# Side-chain preferences of a minibinder against an anti-sigma factor antagonist

The target was an anti-sigma factor antagonist from Acidobacteriota.

Target sequence: MIHMEKSQDGHKITITLQGKVTFENTGEIREKMKEILREEGIKELILNMGEVSFIDSSGLGLLVSIKNTMIRKDGTFSMINLTDTVKKIMKQTGLDKYFGIN

Starting minibinder: MTKEEFKKALEEIKKEYKDPEEVVKEMLKLLKKEYGVDLDEYIKKNPDMEKEEVQVNVEAFAVMLN

Structure prediction before any mutation:
Amino acid sequence: MIHMEKSQDGHKITITLQGKVTFENTGEIREKMKEILREEGIKELILNMGEVSFIDSSGLGLLVSIKNTMIRKDGTFSMINLTDTVKKIMKQTGLDKYFGIN
Amino acid sequence: MTKEEFKKALEEIKKEYKDPEEVVKEMLKLLKKEYGVDLDEYIKKNPDMEKEEVQVNVEAFAVMLN
């Protein structure tokens, strides 16, 4: 099960994810994200990943899709508080550079 | 097939085919052949996925398995 909390300040939305981001729940996350980002004025999306314990290849694909959505809106996408496990997975797959993660 | 050979095969598919739909088709065939993984049900449940999302899924999958 995945938990999502939204916090919004004007054009900036911070979404906190809790749990694992895998093929079993990426569809649910995608639908919720579409609903949240339907607002035309959203220009900055931040994912707080501090409670995300694992991500699989489907979850990584979803993150790329979310970034592409923000690019289409002329907005920005970033992730904060990545766990060591998720950072390692992103480095192994080469997506750390794609998302600008140090 | 090794992870390195699989990654190289995926890169060759991306170079050989111009159409993103053909690239995804060939990547999914290779994933099923080499690892027995079939993403058809996941794709059917997620019809809004762009071709790049599917490609990233396949590319990341082999790297994450040992």

All structures and effects on binding described here were computed predictions, best read as plausible estimates, and none was measured.

## Helix 4 and the loops before it

Round 1 combined N57M, A60T and V63I in the binder's fourth helix, and computationally this variant bound more favorably than the starting design. N57 had hydrogen bonded to target S57 and S58. Methionine gave up those bonds but still lay against both serines and also reached target F23, which binder L39 and F61 now touched as well. T60 kept the contact with target T93 and exchanged target S57 for L60, while I63 met target Q92 and T93 as valine had. A nonpolar cluster around F23 may have helped, although the round could not separate the three substitutions. The variant became the reference, the best design so far and the basis for further changes.

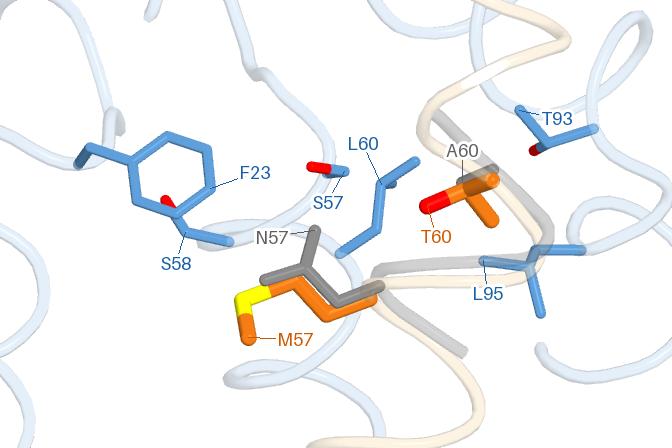
Binder substitutions N57M and A60T near target F23, S57, S58, L60, T93 and L95, with old side chains in gray, new ones in orange and target residues in blue. Only one of the repeated predictions is pictured each time, with dashes for its possible hydrogen bonds; some don't hold up in repeat predictions, and the text doesn't count them.

In round 2, swapping in L39Y, N46A and M49G was predicted to leave a much weaker binder. In the reference, these loop residues had rested on target F23 (L39) and R30 (N46 and M49), with N46 also supplying a hydrogen bond. The variant could not be placed reliably on the target. Stripping two side chains from R30, or crowding F23 with tyrosine, might have been responsible.

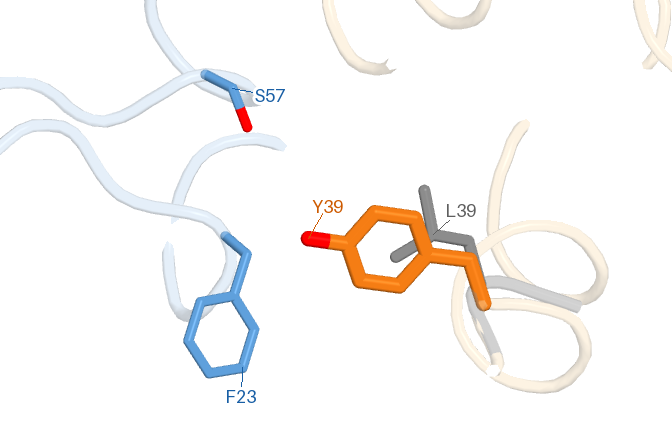
Binder substitution L39Y near target F23 and S57.

The binder with M57S, in round 3, was a weaker predicted hit than the reference. The new serine hydrogen bonded to the backbone of target S57 but reached neither target F23 nor S58, and binder F61 also lost F23. The hydrogen bond apparently did not repay the lost nonpolar packing.

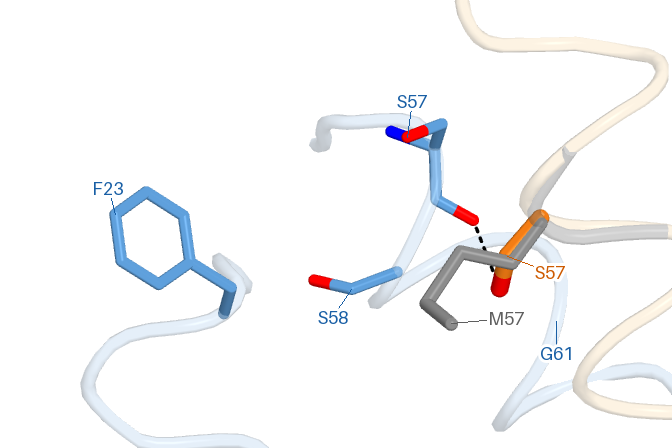
Binder substitution M57S near target F23, S57, S58 and G61.

## Helix 3 and the surface around target F23

Round 4 introduced Y42W, M57Y and F61T, and the computed reading was a large loss in affinity. Y42, in the binder's third helix, had lain against target F23 and S58 and hydrogen bonded to T26, whereas tryptophan retained only S58. Binder Y57, T61 and L39 were all out of contact with F23. New hydrogen bonds from binder T60 and the T61 backbone to target S57 seemed a poor exchange for uncovering that aromatic ring.

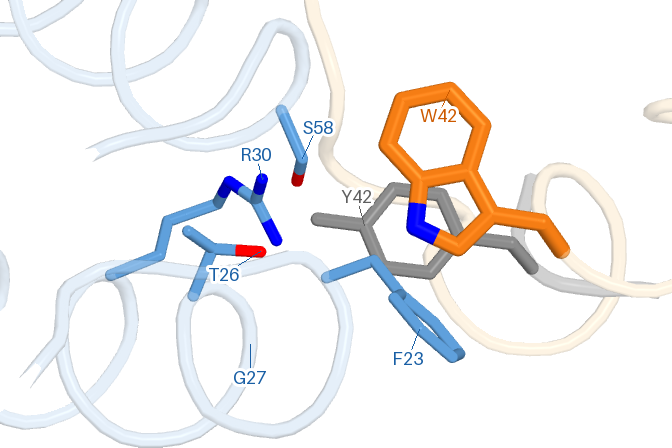
Binder substitution Y42W near target F23, T26, G27, R30 and S58.

The Y42L, E52N and I63T variant of round 5 showed far poorer predicted binding. Leucine still met target F23 but lost S58 and had no hydroxyl for T26. Binder E52 had packed against target V64 and hydrogen bonded to N68, both of which the shorter asparagine only grazed. T63 kept the partners of isoleucine. Binder L39 also lost target F23, and N46 and M49 no longer packed against target R30, so the damage could not be assigned to one site.

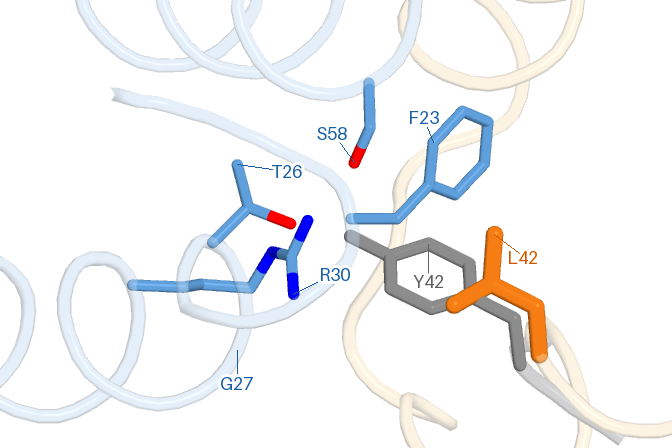
Binder substitution Y42L near target F23, T26, G27, R30 and S58.

Incorporating M57F alone, in round 6, was predicted to reduce affinity. Phenylalanine touched the same target residues as methionine, and binder Y42 gained a hydrogen bond to target S58. However, binder L39 parted from target F23 and binder N46 from target R30. The rigid ring may have displaced neighbors that flexible methionine accommodated, suggesting that shape mattered here as well as hydrophobicity.

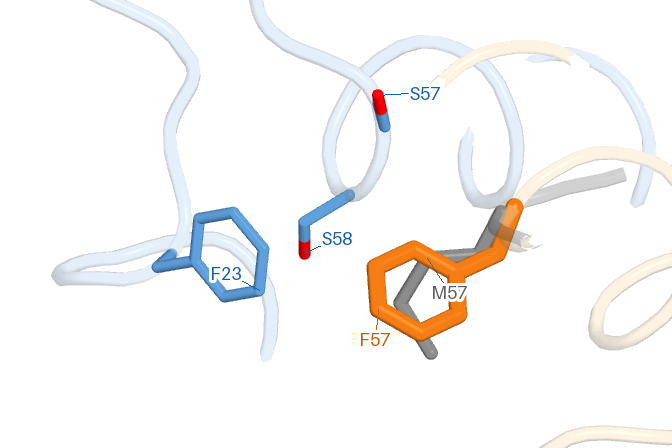
Binder substitution M57F near target F23, S57 and S58.

## The region around target R30

Round 7 tested E52L, E53R and F61Y, and computationally the variant bound far less favorably than the reference. No dependable binding mode emerged. Binder E53, in helix 4, had formed a salt bridge with target R30 while lying against target G61 and S65. Arginine there would have set two positive charges together, and leucine at binder position 52 could not have kept the hydrogen bond to target N68. Either might have contributed.

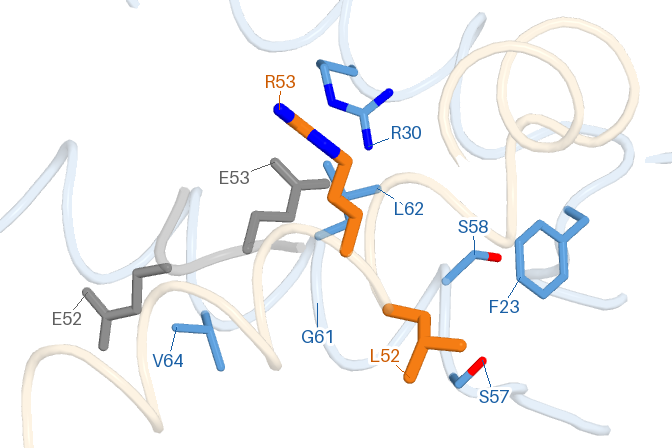
Binder substitutions E53R and E52L, laid onto the earlier design's pose, near target F23, R30, S57, S58, G61, L62 and V64.

Swapping in N46L, E53V and M57F in round 8 was expected to yield a much weaker binder. Its position on the target was also uncertain. M57F had already been unfavorable alone, and the other two substitutions removed the binder's hydrogen-bonding and salt-bridging partners for target R30.

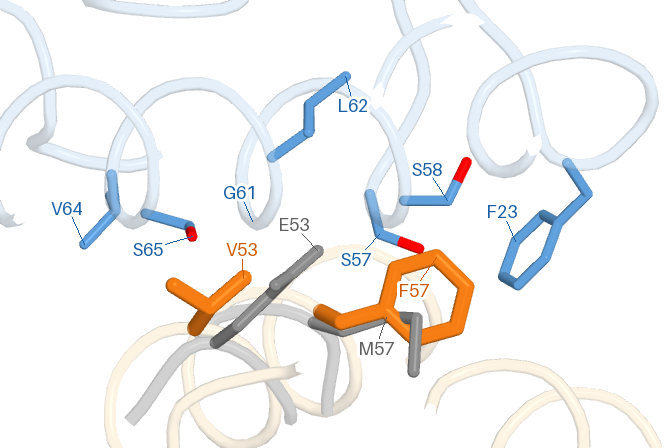
Binder substitutions E53V and M57F, laid onto the earlier design's pose, near target F23, S57, S58, G61, L62, V64 and S65.

The round 9 binder, with L39A, N46L and E53M, was a far weaker hit in the predictions. It too lacked a credible docked arrangement. Alanine shortened a side chain that had reached target F23, and methionine offered the length of glutamate without its charge. As in round 8, a plausible cost was leaving target R30 with nonpolar neighbors in place of polar ones.

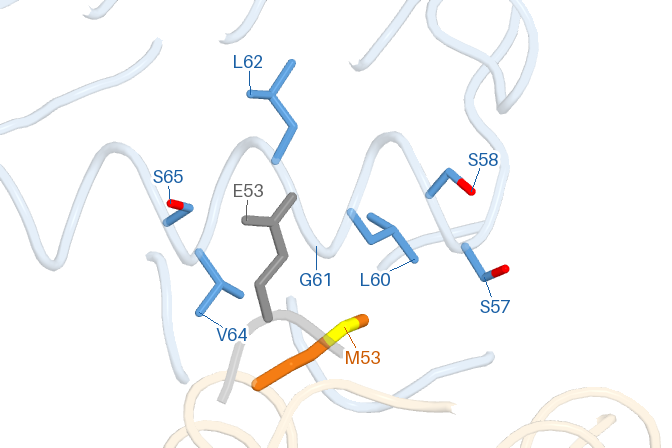
Binder substitution E53M near target S57, S58, L60, G61, L62, V64 and S65.

## Helix 4 near target T93, and the loop near target R72

For I63V, the reversion in round 10, the computed reading was no real difference in affinity. Valine met target Q92 and T93 just as isoleucine had. The extra carbon thus seemed dispensable, pointing to N57M, A60T or both as the source of the gain in round 1. The reference kept I63.

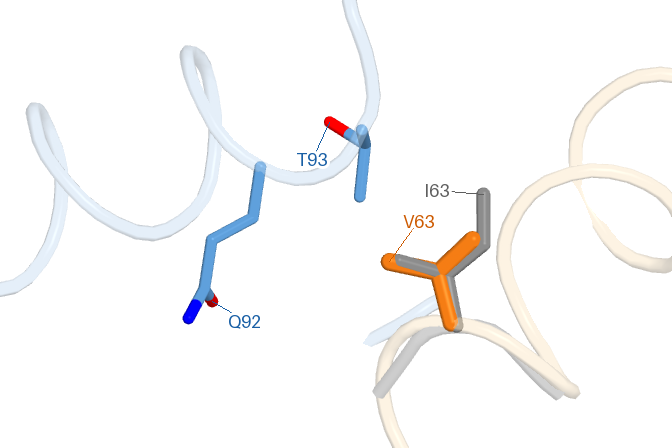
Binder substitution I63V near target Q92 and T93.

The T60N variant of round 11 showed poorer predicted binding. Asparagine still touched target L60 and T93, but binder F61 lost target S57 and binder M64 lost target T93, while a few contacts formed elsewhere. The polar amide may have suited this partly nonpolar site less well than the compact, methyl-bearing threonine.

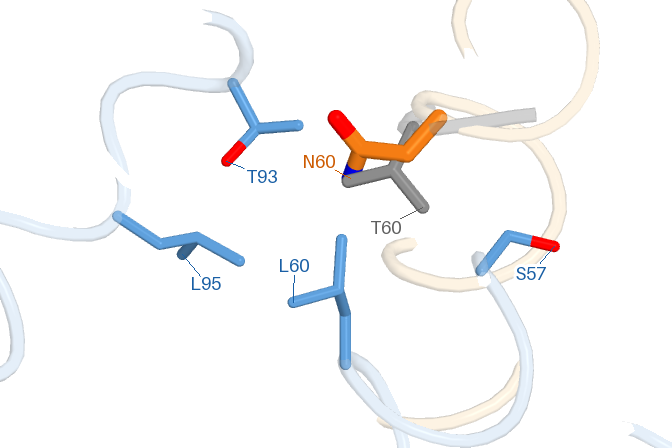
Binder substitution T60N near target S57, L60, T93 and L95.

Incorporating E50K in round 12 was predicted to lower affinity. This binder loop residue had formed a salt bridge with target R72, and lysine instead brought a like charge against it. Binder E52 took over the salt bridge but left target V64. Charge repulsion, together with this rearrangement, was a likely explanation.

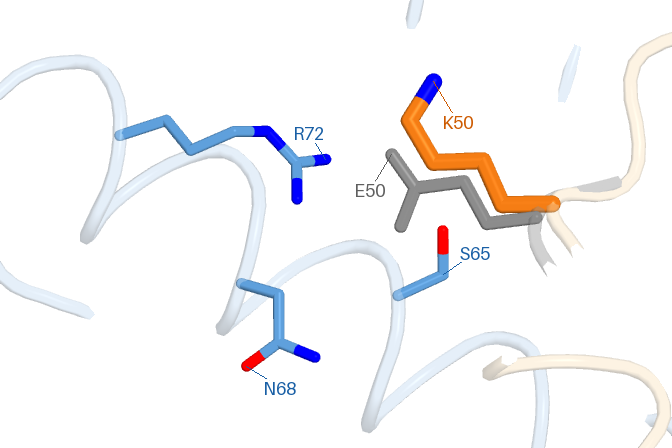
Binder substitution E50K near target S65, N68 and R72.

Round 13 made the single substitution A62V, and computationally the variant bound more favorably than the reference. Neither alanine nor valine at this helix 4 position touched the target consistently, so the contacts did not explain the gain. An effect on the binder's own packing was conceivable. A62V was carried forward in the new reference.

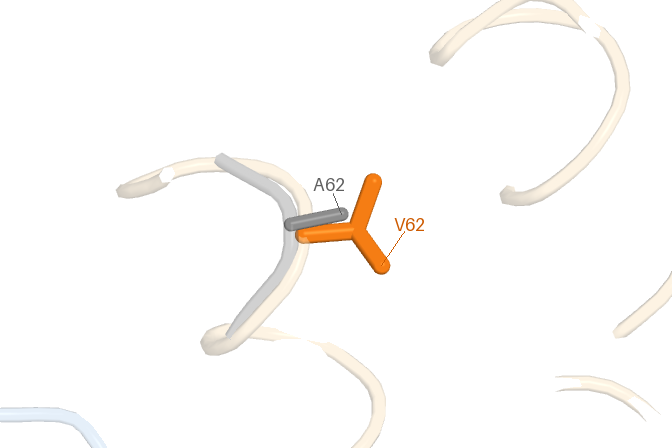
Binder substitution A62V, with no target residue close enough to be drawn.

Swapping in T60L in round 14 left a much weaker binder, according to the prediction. Leucine retained target L60 and T93 and added target S57. Farther away, however, binder Y42, E52 and V56 lost their packing against target S58, V64 and G61, respectively. The larger side chain may have wedged the surfaces apart, which agreed with round 11 in suggesting little spare room at this position.

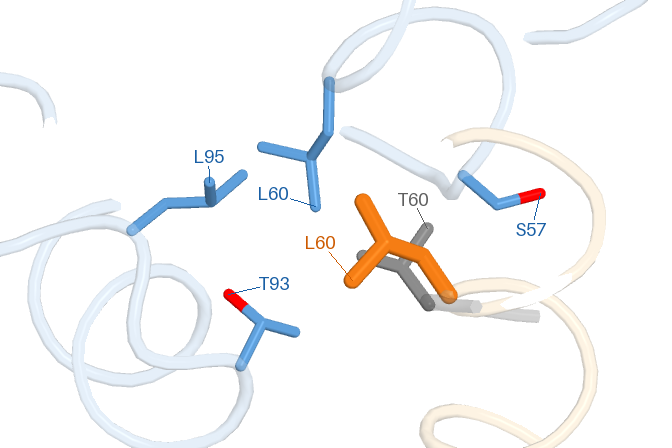
Binder substitution T60L near target S57, L60, T93 and L95.

The round 15 binder, with D40S, E50D and F61Y, was predicted to be a hit comparable to the reference. Binder position 40, in helix 3, had no lasting target contact before or after, and Y61 met target F23 and S57 as phenylalanine had. The shorter D50 lost the salt bridge and only brushed target R72. Unless the substitutions offset one another, that bridge mattered less than avoiding a positive charge there. None of the three was retained.

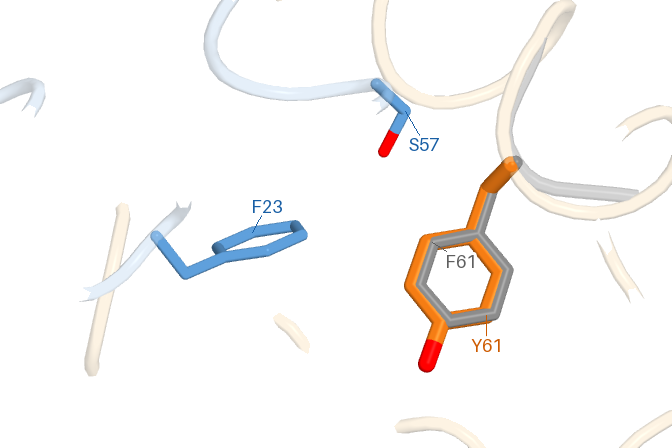
Binder substitution F61Y near target F23 and S57.

## Helix 4 opposite target S57 to S65

For E53V alone, in round 16, the computed reading was a large loss in affinity. In the reference, binder E53 paired with target R30, lay against target G61 and S65, and by now also hydrogen bonded to S65. Valine could supply neither polar interaction, and no reliable complex was obtained. This substitution might therefore have been enough to account for round 8.

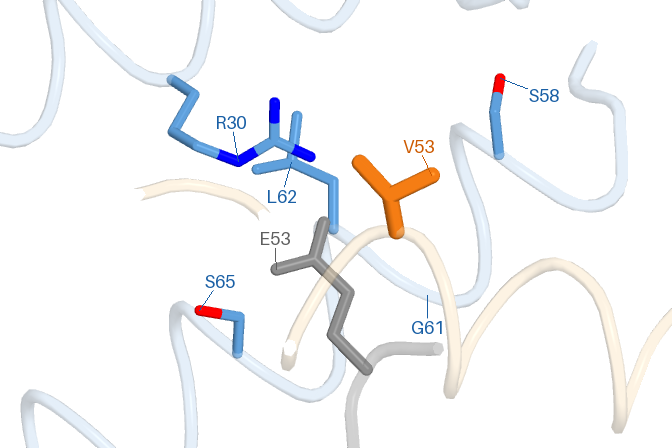
Binder substitution E53V, laid onto the earlier design's pose, near target R30, S58, G61, L62 and S65.

The E53Y variant of round 17 showed far poorer predicted binding. Despite its reach and its hydroxyl, tyrosine also left the binder without a well-defined placement. Arginine, valine, methionine and tyrosine all lacked the carboxylate, which suggested that the site called for a negative charge opposite target R30.

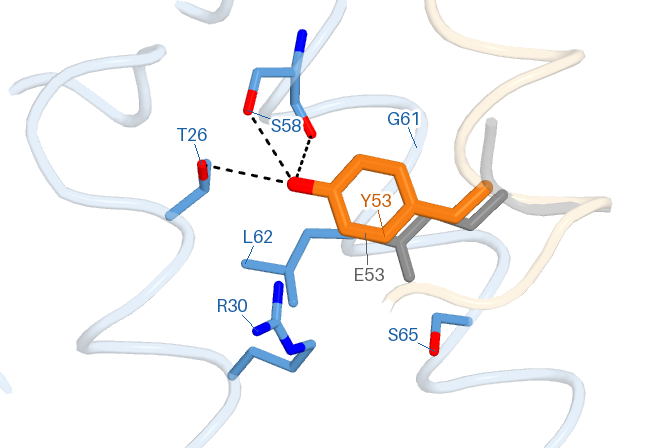
Binder substitution E53Y near target T26, R30, S58, G61, L62 and S65.

Incorporating M57Q in round 18 was predicted to reduce affinity. Glutamine, similar to methionine in length, stayed against target S57 and S58 but lost target F23, as did binder F61. The parallel with M57S suggested that a polar side chain could not hold this cluster together.

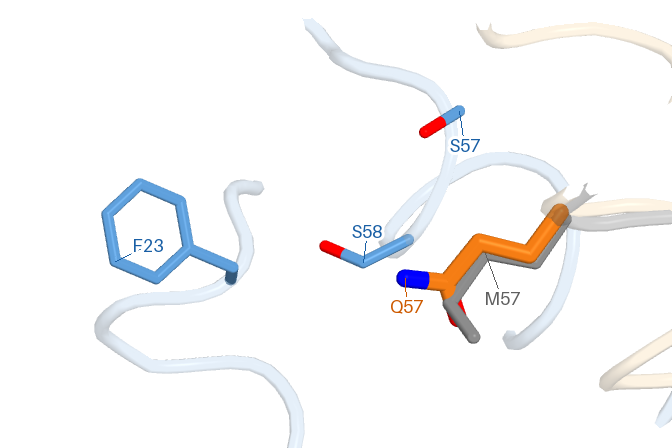
Binder substitution M57Q near target F23, S57 and S58.

## What the target favored

The best design overall was the reference from round 13, carrying N57M, A60T, A62V and V63I. It was predicted to bind far better than the starting design, with a confidently modelled interface.

Final sequence: MTKEEFKKALEEIKKEYKDPEEVVKEMLKLLKKEYGVDLDEYIKKNPDMEKEEVQVMVETFVIMLN

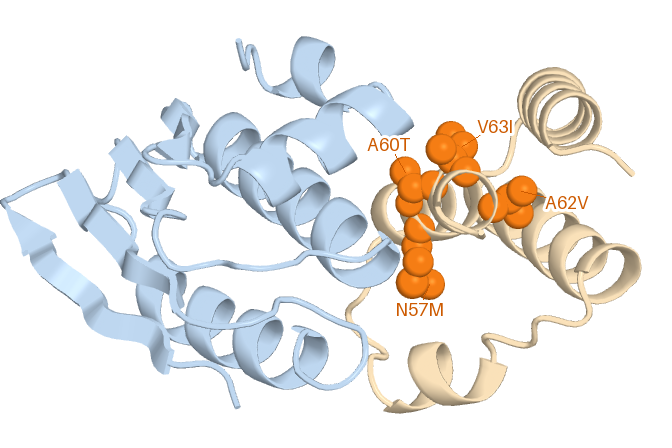
The whole final complex, with the target in pale blue, the binder in pale orange and side chains that differ from the start as orange spheres.

The predictions favored a binder that combined charge pairing at target R30 with nonpolar cover for target F23. The clearest preference was for glutamate at binder position 53, opposite R30 and supported by N46 and M49. Around F23, binder position 57 was best served by flexible, nonpolar methionine, alongside L39, Y42 and an aromatic residue at 61. The evidence for positions 39, 42, 46, 49 and 61 came only from combined substitutions.

Near target L60 and T93, compact threonine suited binder position 60, while position 63 accepted isoleucine or valine. Valine was preferred to alanine at binder position 62, away from the target. Binder V56 and M64 contributed packing throughout but were never varied. The changes to avoid, by these predictions, were loss of the charge at binder position 53, polar or bulky aromatic residues at 57, side chains larger than threonine at 60, and a positive charge at 50 facing target R72.